Editing a minibinder against a bacterial GIY-YIG domain-containing protein

The binder covers a surface of helices, strands and loops on a bacterial GIY-YIG domain-containing protein, where aromatic and aliphatic side chains lie among charged ones. It is a helical minibinder of 94 residues that initially meets this surface mainly through helices 1 and 3. All structures and outcomes here are computed predictions, with binding judged by how a model scores the interface, and nothing is measured.

Target sequence: MRDYNFFVYITTNPKKTVLYVGVTNDLYTRMNQHYEDCKGKKKTFAGRYFCYNLIYFERHSYINHAIEREKEIKGWTRDKKVKLIDEFNPEWNFLNDEI

Starting binder sequence: NEEKVLAIYYELMSKLVTFAIDLDLGKISFREARRDFRKTLNSTRQAIEMVEKMKSKSKEVEKLLENLRKLYRNGMALLREVEREVEEEERANQ

Here is the predicted structure of the unmutated complex.
């Protein structure tokens, strides 16, 4: 019951202009796939044209809570998402190597 | 003005990136992606034309124009791939 790990996360492009909000049960694999796709290996549609990097994540034990949170954050203005990120990651470091 | 052009660029970029990721995740179909990309890229082209008609552009607006052009090129390349996938799906359903 407590072994489920669901992550609501935010990624951005290298210039930090776009914020994508997502949910996954395997944050490490998802982020590593995008990193490898950006480096010119086999690519997803997004990875070939839009490199993006992890700047925020939060863990949830229940998928329903994670989905509700993802939906909430997706509906926020950009400014509100920025405030969330600033509290968590004030330097806006790319976190891909730390997960 | 600069602020308006920047806001337009962020909106269009965010839409295209979101559609591409949602397509990769299976949250939208190829047909849905085709419709959404076509609409957003048409808006991107219109934004480029609007900015090109401005009589005087700061260095910042010129950079935003180049960013819009890059967004359009990358987005059109992705749209072409999505259109291929839709055509393959239609052929497979015959």

Each mutant is made from the current lead, the best design up to that point. Edits always refer to binder positions.

1. Problem: How do Y9K, S14Y, D22R and L25G affect the starting design? Solution: The mutant ranks worse and is dropped. In the starting design, binder Asp22 hydrogen bonds to target Tyr20, and binder Ser14 grazes target Val18 and Leu19. Reversing the charge at 22 or crowding position 14 may be responsible, but the mutant has no reliable placement from which to read new contacts.

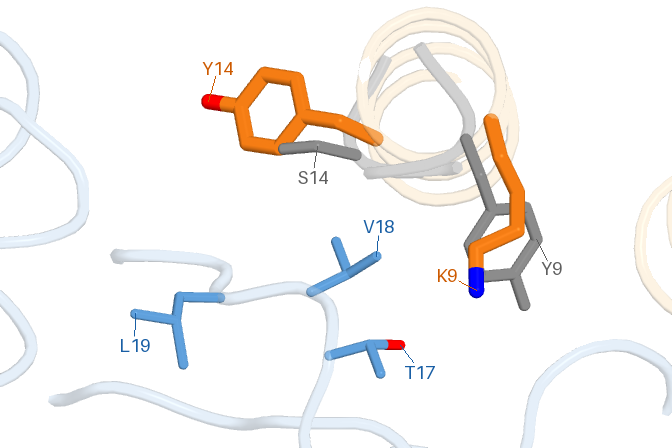
S14Y and Y9K, with old side chains gray, new ones orange, and target Thr17, Val18 and Leu19 blue. These views use one predicted model apiece and draw its polar contacts as dashes; some don't hold up in repeat predictions, and the text doesn't count them.

2. Problem: What follows from L16I with A77Y? Solution: The pair is inferior by the score. Before the edits, binder Leu16 has no lasting target contact, while Ala77 in helix 3 rests against target Tyr49. A tyrosine ring may not fit where a methyl group sits, although the new arrangement is uncertain.

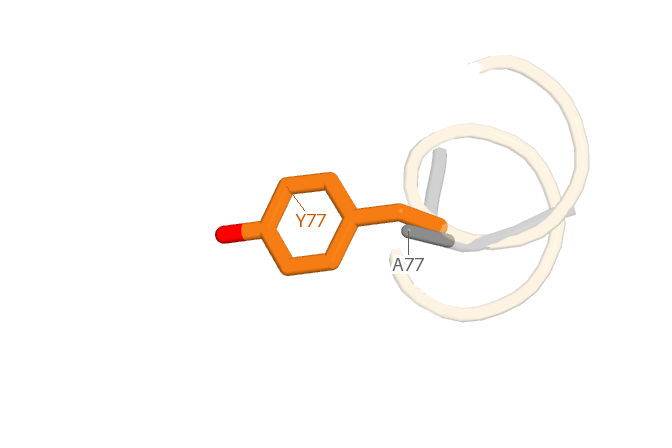
A77Y, with the old binder overlaid on the new pose and no target residue near enough to draw.

3. Problem: How does a mutant with A20S, I21P and D24A fare? Solution: It is predicted to bind more weakly, with no dependable pose. In the current lead, Ile21 lies against target Tyr20 and Tyr52, and binder Asp24 hydrogen bonds to target Thr44 and the backbone of Phe45 and Ala46. Alanine cannot supply those bonds, and proline probably distorts helix 1.

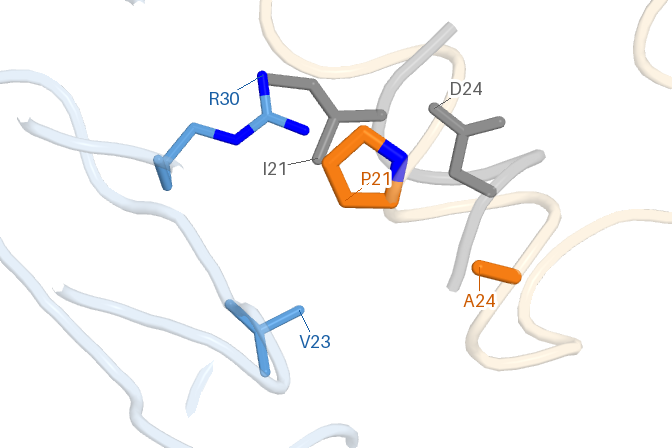
D24A and I21P, with the binders overlaid, and target Val23 and Arg30.

4. Problem: What do E11Q, A20G and N67E do together? Solution: The mutant ranks better and becomes the current lead. Binder Ala20 sits against target Ala46, whereas its glycine replacement only brushes target Phe45 and Ala46. Binder positions 11 and 67 have no steady contact before or after. Losing a methyl group may let helix 1 settle differently, but the contacts do not explain the gain, and binder Asp24 even approaches the like-charged target Asp37.

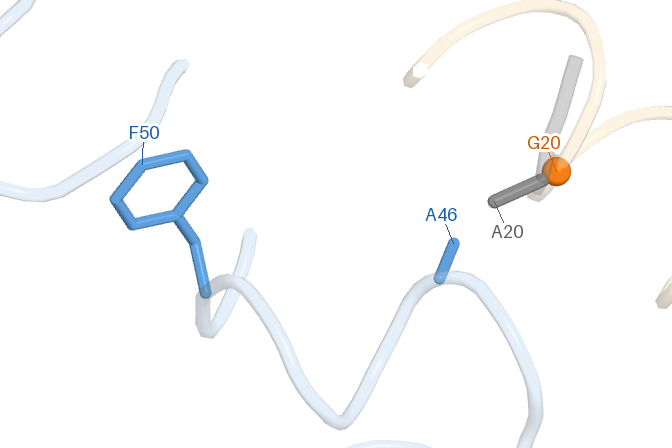
A20G with target Ala46 and Phe50.

5. Problem: Where do D22S, L25K, K27L and L78T leave the design? Solution: It ranks far worse and cannot be placed with confidence. The current lead has salt bridges from Asp22 to target Lys74 and from Lys27 to target Glu70, and the edits remove both binder charges. They also put lysine where binder Leu25 meets target Arg30, and shorten binder Leu78, which touches target Phe45 and Tyr49. Poorer charge matching is a plausible cause.

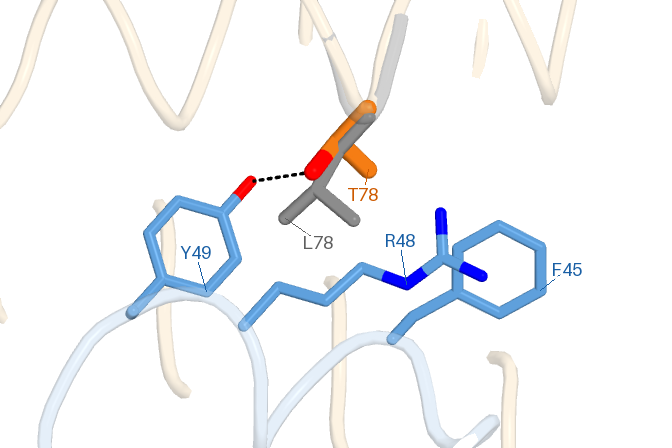
L78T in an overlay with target Phe45, Arg48 and Tyr49.

6. Problem: What is the effect of Y10T, D22P and L23M? Solution: Predicted binding is much weaker. In the current lead, Tyr10 lies against target Thr17 and Arg78, and binder Leu23 against target Phe45. The new contacts are unresolved, but threonine lacks the ring's reach, and proline removes the acid that engages target Tyr20 and Lys74 while probably straining the helix.

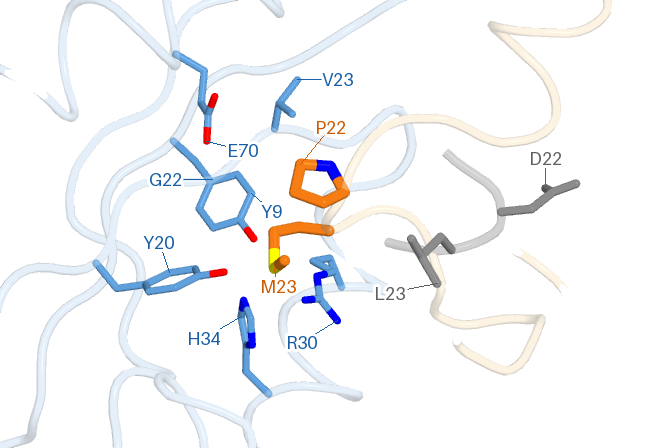
L23M and D22P in an overlay that includes target Tyr20, Arg30, His34 and Glu70.

7. Problem: How do Q11E, M13Q, K27R and N74Y compare with the current lead? Solution: This mutant is superior by the score, and its edits carry forward. Binder Gln13 keeps methionine's contact with target Val18, trades target Phe50 for Tyr49, and adds a hydrogen bond to target Thr17. Arg27, in a binder loop, preserves the salt bridge to target Glu70 and also hydrogen bonds to target Tyr20. Binder position 74 shifts from target Tyr49 to Arg48, and the restored Glu11 grazes target Arg78. The added hydrogen bonds may account for the gain, though no edit is tested alone.

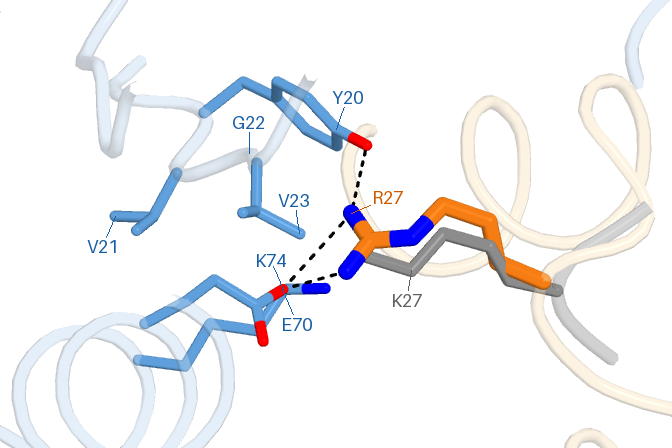
K27R with target residues including Tyr20, Glu70 and Lys74.

8. Problem: What happens with E11Y, G20N and R27E? Solution: The mutant is far inferior by the score, and its pose is unreliable. Glutamate replaces the binder arginine that pairs with target Glu70, so attraction could turn into repulsion. Binder Glu11 and Gly20 touch the target only lightly, and larger side chains there might add crowding.

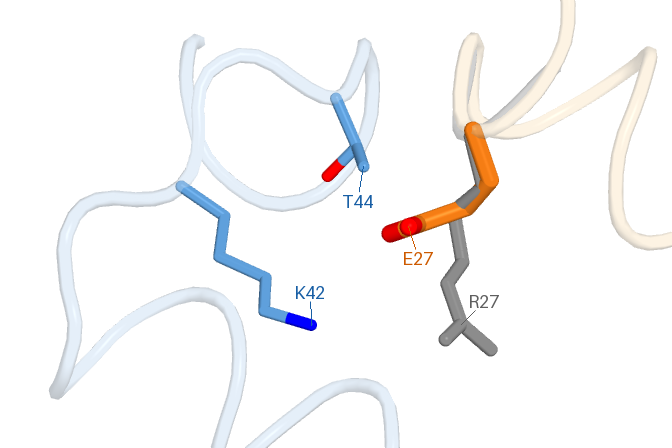
R27E, with the binders overlaid, and target Lys42 and Thr44.

9. Problem: How does the design respond to T18I, F30I and L71G? Solution: It ranks much worse, with no trustworthy placement. Binder Thr18 normally rests on target Tyr20, where isoleucine may fit less well. In the current lead, Phe30 makes no steady target contact and Leu71 only skims target Tyr49, so those edits could instead act by loosening the binder's own fold.

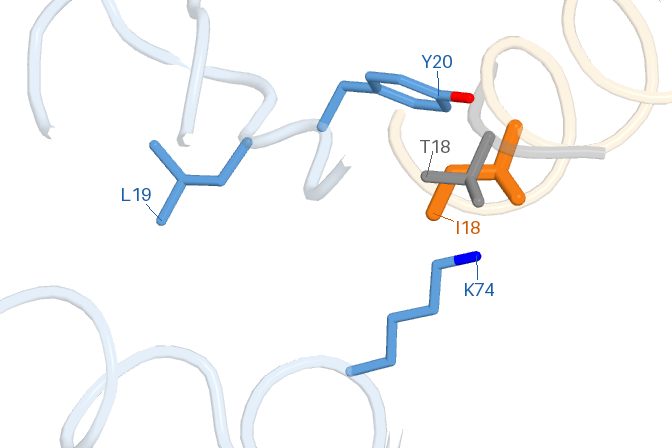
T18I with target Leu19, Tyr20 and Lys74.

10. Problem: What comes of E11W, S14W, V17N and D24Y? Solution: The mutant is predicted to bind far more weakly. In the current lead, Ser14 hydrogen bonds to the backbone of target Leu19, binder Val17 nestles against target Val18 and Tyr49, and binder Asp24 touches target Thr44. No clear pose emerges, but bulky rings may obstruct this close approach, and asparagine seems poorly suited to the nonpolar patch.

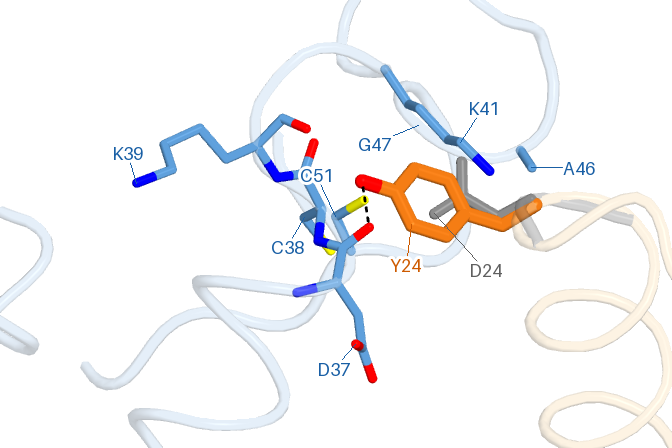
D24Y in an overlay that includes target Asp37, Lys41, Ala46 and Cys51.

11. Problem: How does the pair Q13I and D22E rank? Solution: It ranks far worse, and its contacts cannot be assigned reliably. Isoleucine cannot reproduce the hydrogen bond from binder Gln13 to target Thr17. Glutamate keeps the charge of binder Asp22, but its extra methylene may misalign the acid with target Tyr20 and Lys74. Either edit could dominate.

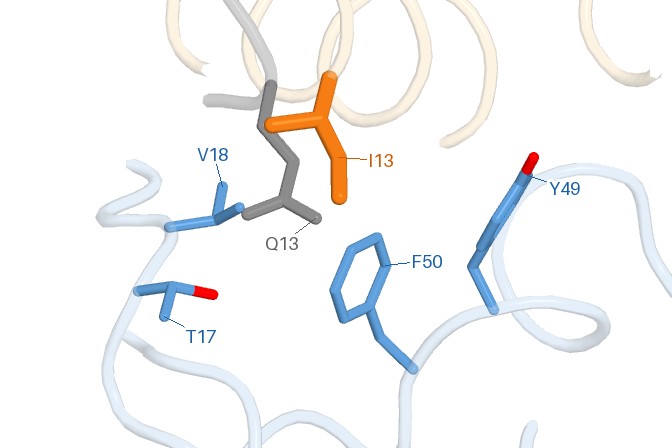
Q13I with target Thr17, Val18, Tyr49 and Phe50.

12. Problem: What do D22L, L78V and E81R change? Solution: The result is greatly inferior by the score, with an uncertain pose. Leucine can make neither the hydrogen bond to target Tyr20 nor the salt bridge to target Lys74 that binder Asp22 provides. In helix 3, valine shortens a side chain that reaches target Phe45, and the new arginine might repel target Arg48.

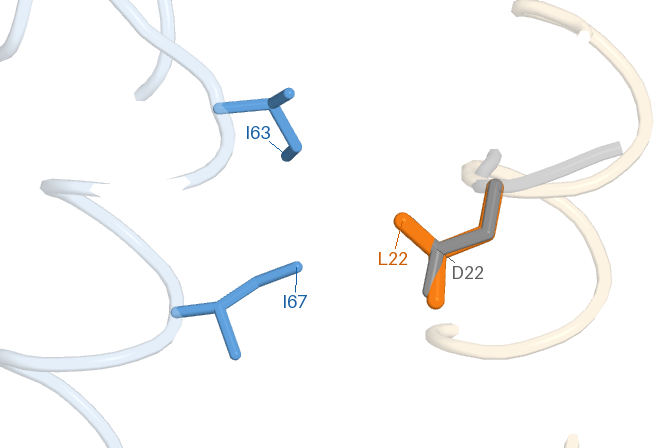
D22L in an overlay with target Ile63 and Ile67.

13. Problem: How does a mutant carrying L16K, T18S, D24A and F30L perform? Solution: Much weaker binding is predicted, without a settled placement. Binder Thr18 and Asp24 lie against target Tyr20 and Thr44 respectively, and trimming both may thin the interface. Binder Leu16 and Phe30 have no persistent target contacts in the current lead, so their share is unclear.

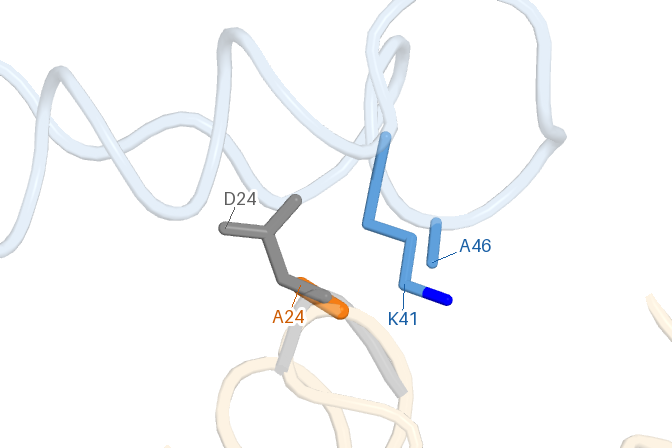
D24A, with the binders overlaid, and target Lys41 and Ala46.

14. Problem: What is the result of F19I, A77E and L78G? Solution: The mutant is predicted to bind more tightly and takes over as the current lead. Binder position 19 stays out of steady contact, the new Glu77 just reaches target Arg48, and binder Gly78 gives up most of leucine's contact with target Phe45. Elsewhere, binder Val17 and Ile21 both gain contact with target Tyr52. The benefit may therefore be indirect, through a change in how helix 1 sits.

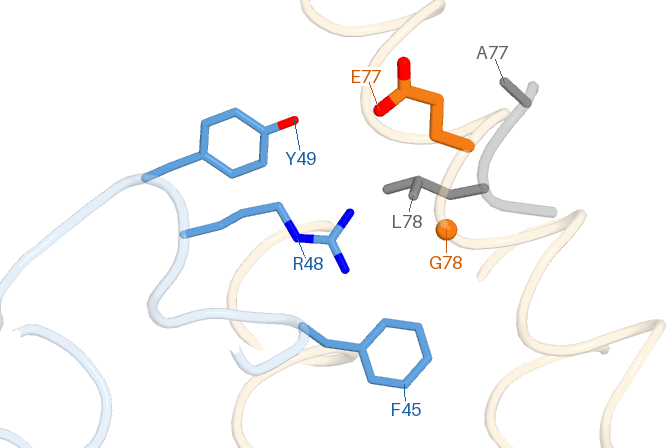
L78G and A77E with target Phe45, Arg48 and Tyr49.

15. Problem: Where does a mutant with T18I, D22N, E77W and G78Q stand? Solution: It ranks far worse, and its position on the target is doubtful. Binder Thr18 and Asp22 both engage target Tyr20 in the current lead. Asparagine resembles aspartate in shape but cannot form its salt bridge to target Lys74. The helix 3 edits add bulk where the binder just skims target Arg48 and Phe45, which may also interfere.

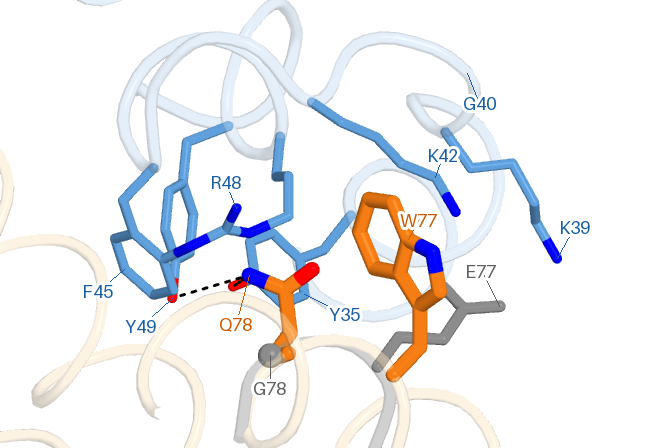
E77W and G78Q in an overlay that includes target Phe45, Arg48 and Tyr49.

16. Problem: What follows from L23F, L25R, R27F and E81K? Solution: By the score, this mutant is much inferior. The current lead's Arg27 and Glu81 form salt bridges with target Glu70 and Arg48 respectively, and neither replacement can do so. Binder Leu25, which lies along target Arg30 and Gln33, becomes positively charged. Mismatched charges are a reasonable inference, though no reliable pose confirms them.

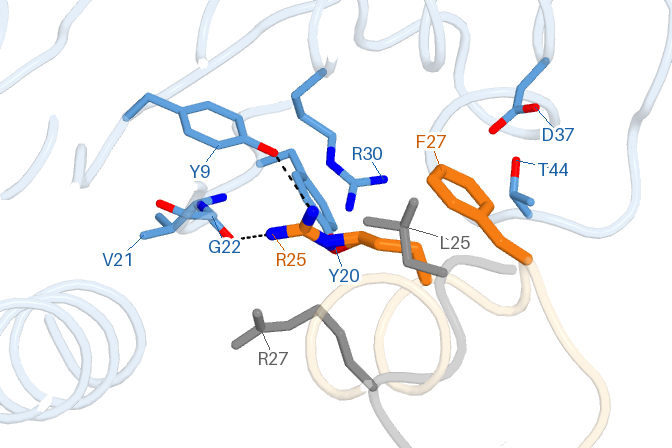
L25R and R27F with target residues including Tyr20, Arg30, Asp37 and Thr44.

17. Problem: How do Y10E and Y74G affect predicted binding? Solution: The mutant is expected to bind far more weakly and has no convincing placement. In the current lead, Tyr10 covers target Thr17 and Arg78, while binder Tyr74 touches target Tyr49 and hydrogen bonds to the backbone of target Phe45. Removing both rings probably costs more than an acid near target Arg78 could repay.

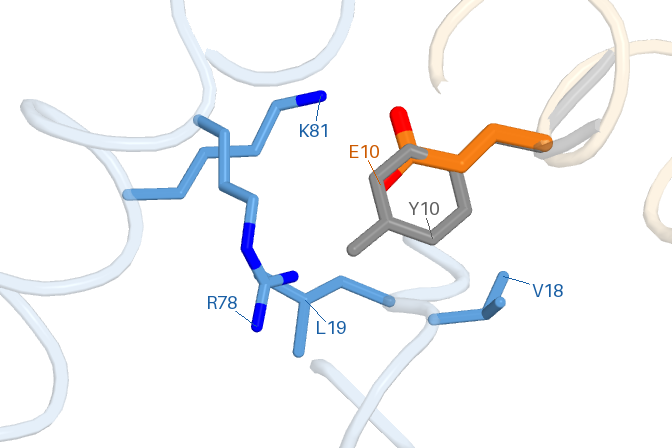
Y10E in an overlay with target Val18, Leu19, Arg78 and Lys81.

18. Problem: What happens with Q13N, D24L and E77Y? Solution: The mutant ranks much worse, with its new contacts uncertain. Beforehand, binder Gln13 and Asp24 hydrogen bond to target Thr17 and Thr44 respectively. Asparagine may be too short for the first bond, and leucine cannot make the second. Tyrosine also removes a binder negative charge close to target Arg48.

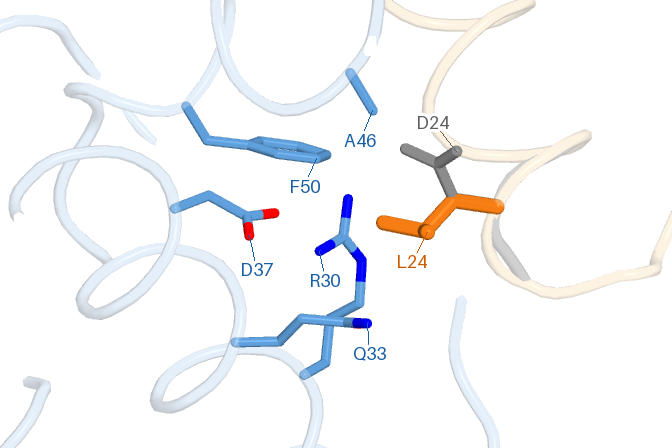
D24L in an overlay with target Arg30, Gln33, Asp37, Ala46 and Phe50.

19. Problem: What do S14D and I21M do together? Solution: The mutant is far superior by the score and becomes the current lead. Binder Asp14 keeps serine's hydrogen bond to the backbone of target Leu19, presses against that residue, and adds a salt bridge to target Arg78. Binder Met21 retains isoleucine's contacts with target Tyr20 and Ala46 and reaches target His34 and Cys51 in place of Tyr52. Elsewhere, binder Leu25 gains target His34, and binder Tyr74 and Glu77 engage target Arg48, the acid through a salt bridge. Binder Gln13 loses its bond to target Thr17, and binder Val17 leaves target Tyr52. A compact acid and a longer, flexible nonpolar chain both seem to suit their sites, but their contributions cannot be separated.

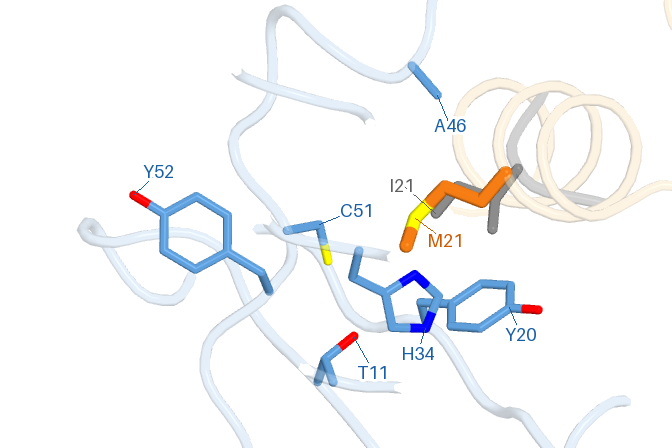
I21M with target Thr11, Tyr20, His34, Ala46, Cys51 and Tyr52.

Mutant 19 is the best design overall, ranking far better than the start with a confidently predicted interface. It carries M13Q, S14D, F19I, A20G, I21M, K27R, N67E, N74Y, A77E and L78G.

Final binder sequence: NEEKVLAIYYELQDKLVTIGMDLDLGRISFREARRDFRKTLNSTRQAIEMVEKMKSKSKEVEKLLEELRKLYRYGMEGLREVEREVEEEERANQ

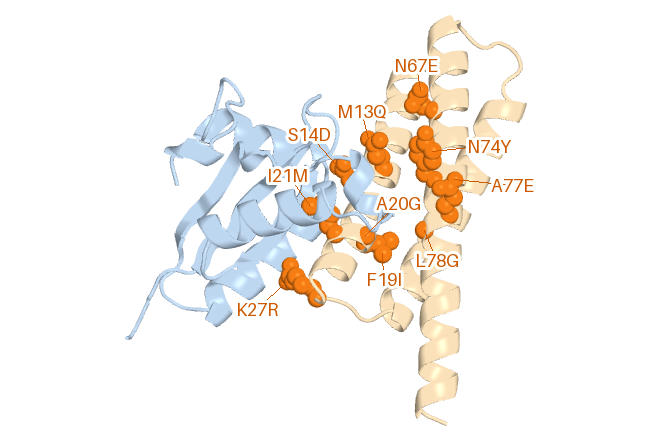
The final complex, with the target pale blue, the binder pale orange, and side chains that differ from the start as orange spheres.

The predictions favor an interface carried by helix 1, although every preference is inferred from grouped edits. For packing, they favor binder Tyr10 against target Thr17 and Arg78, binder Val17 against target Val18 and Tyr49, and binder Thr18 against target Tyr20. Nonpolar Met21 and Leu25 extend the binder's coverage to target His34. Glutamine at binder position 13 and tyrosine at 74 also fit.

The favored charges complement the target: short acids at binder positions 14 and 22 for target Arg78 and Lys74, a basic side chain at 27 for target Glu70, and glutamate at 77 for target Arg48. Binder Asp22 and Asp24 also hydrogen bond to target Tyr20 and Thr44, and every mutant replacing either ranks worse.

The predictions disfavor mutants with proline in helix 1, large rings at binder positions 14 or 77, a positive charge at 25, or loss of the positive charge at 27. Added bulk is not always useful, since the best-ranked design has glycine at both 20 and 78, near the target's Phe45.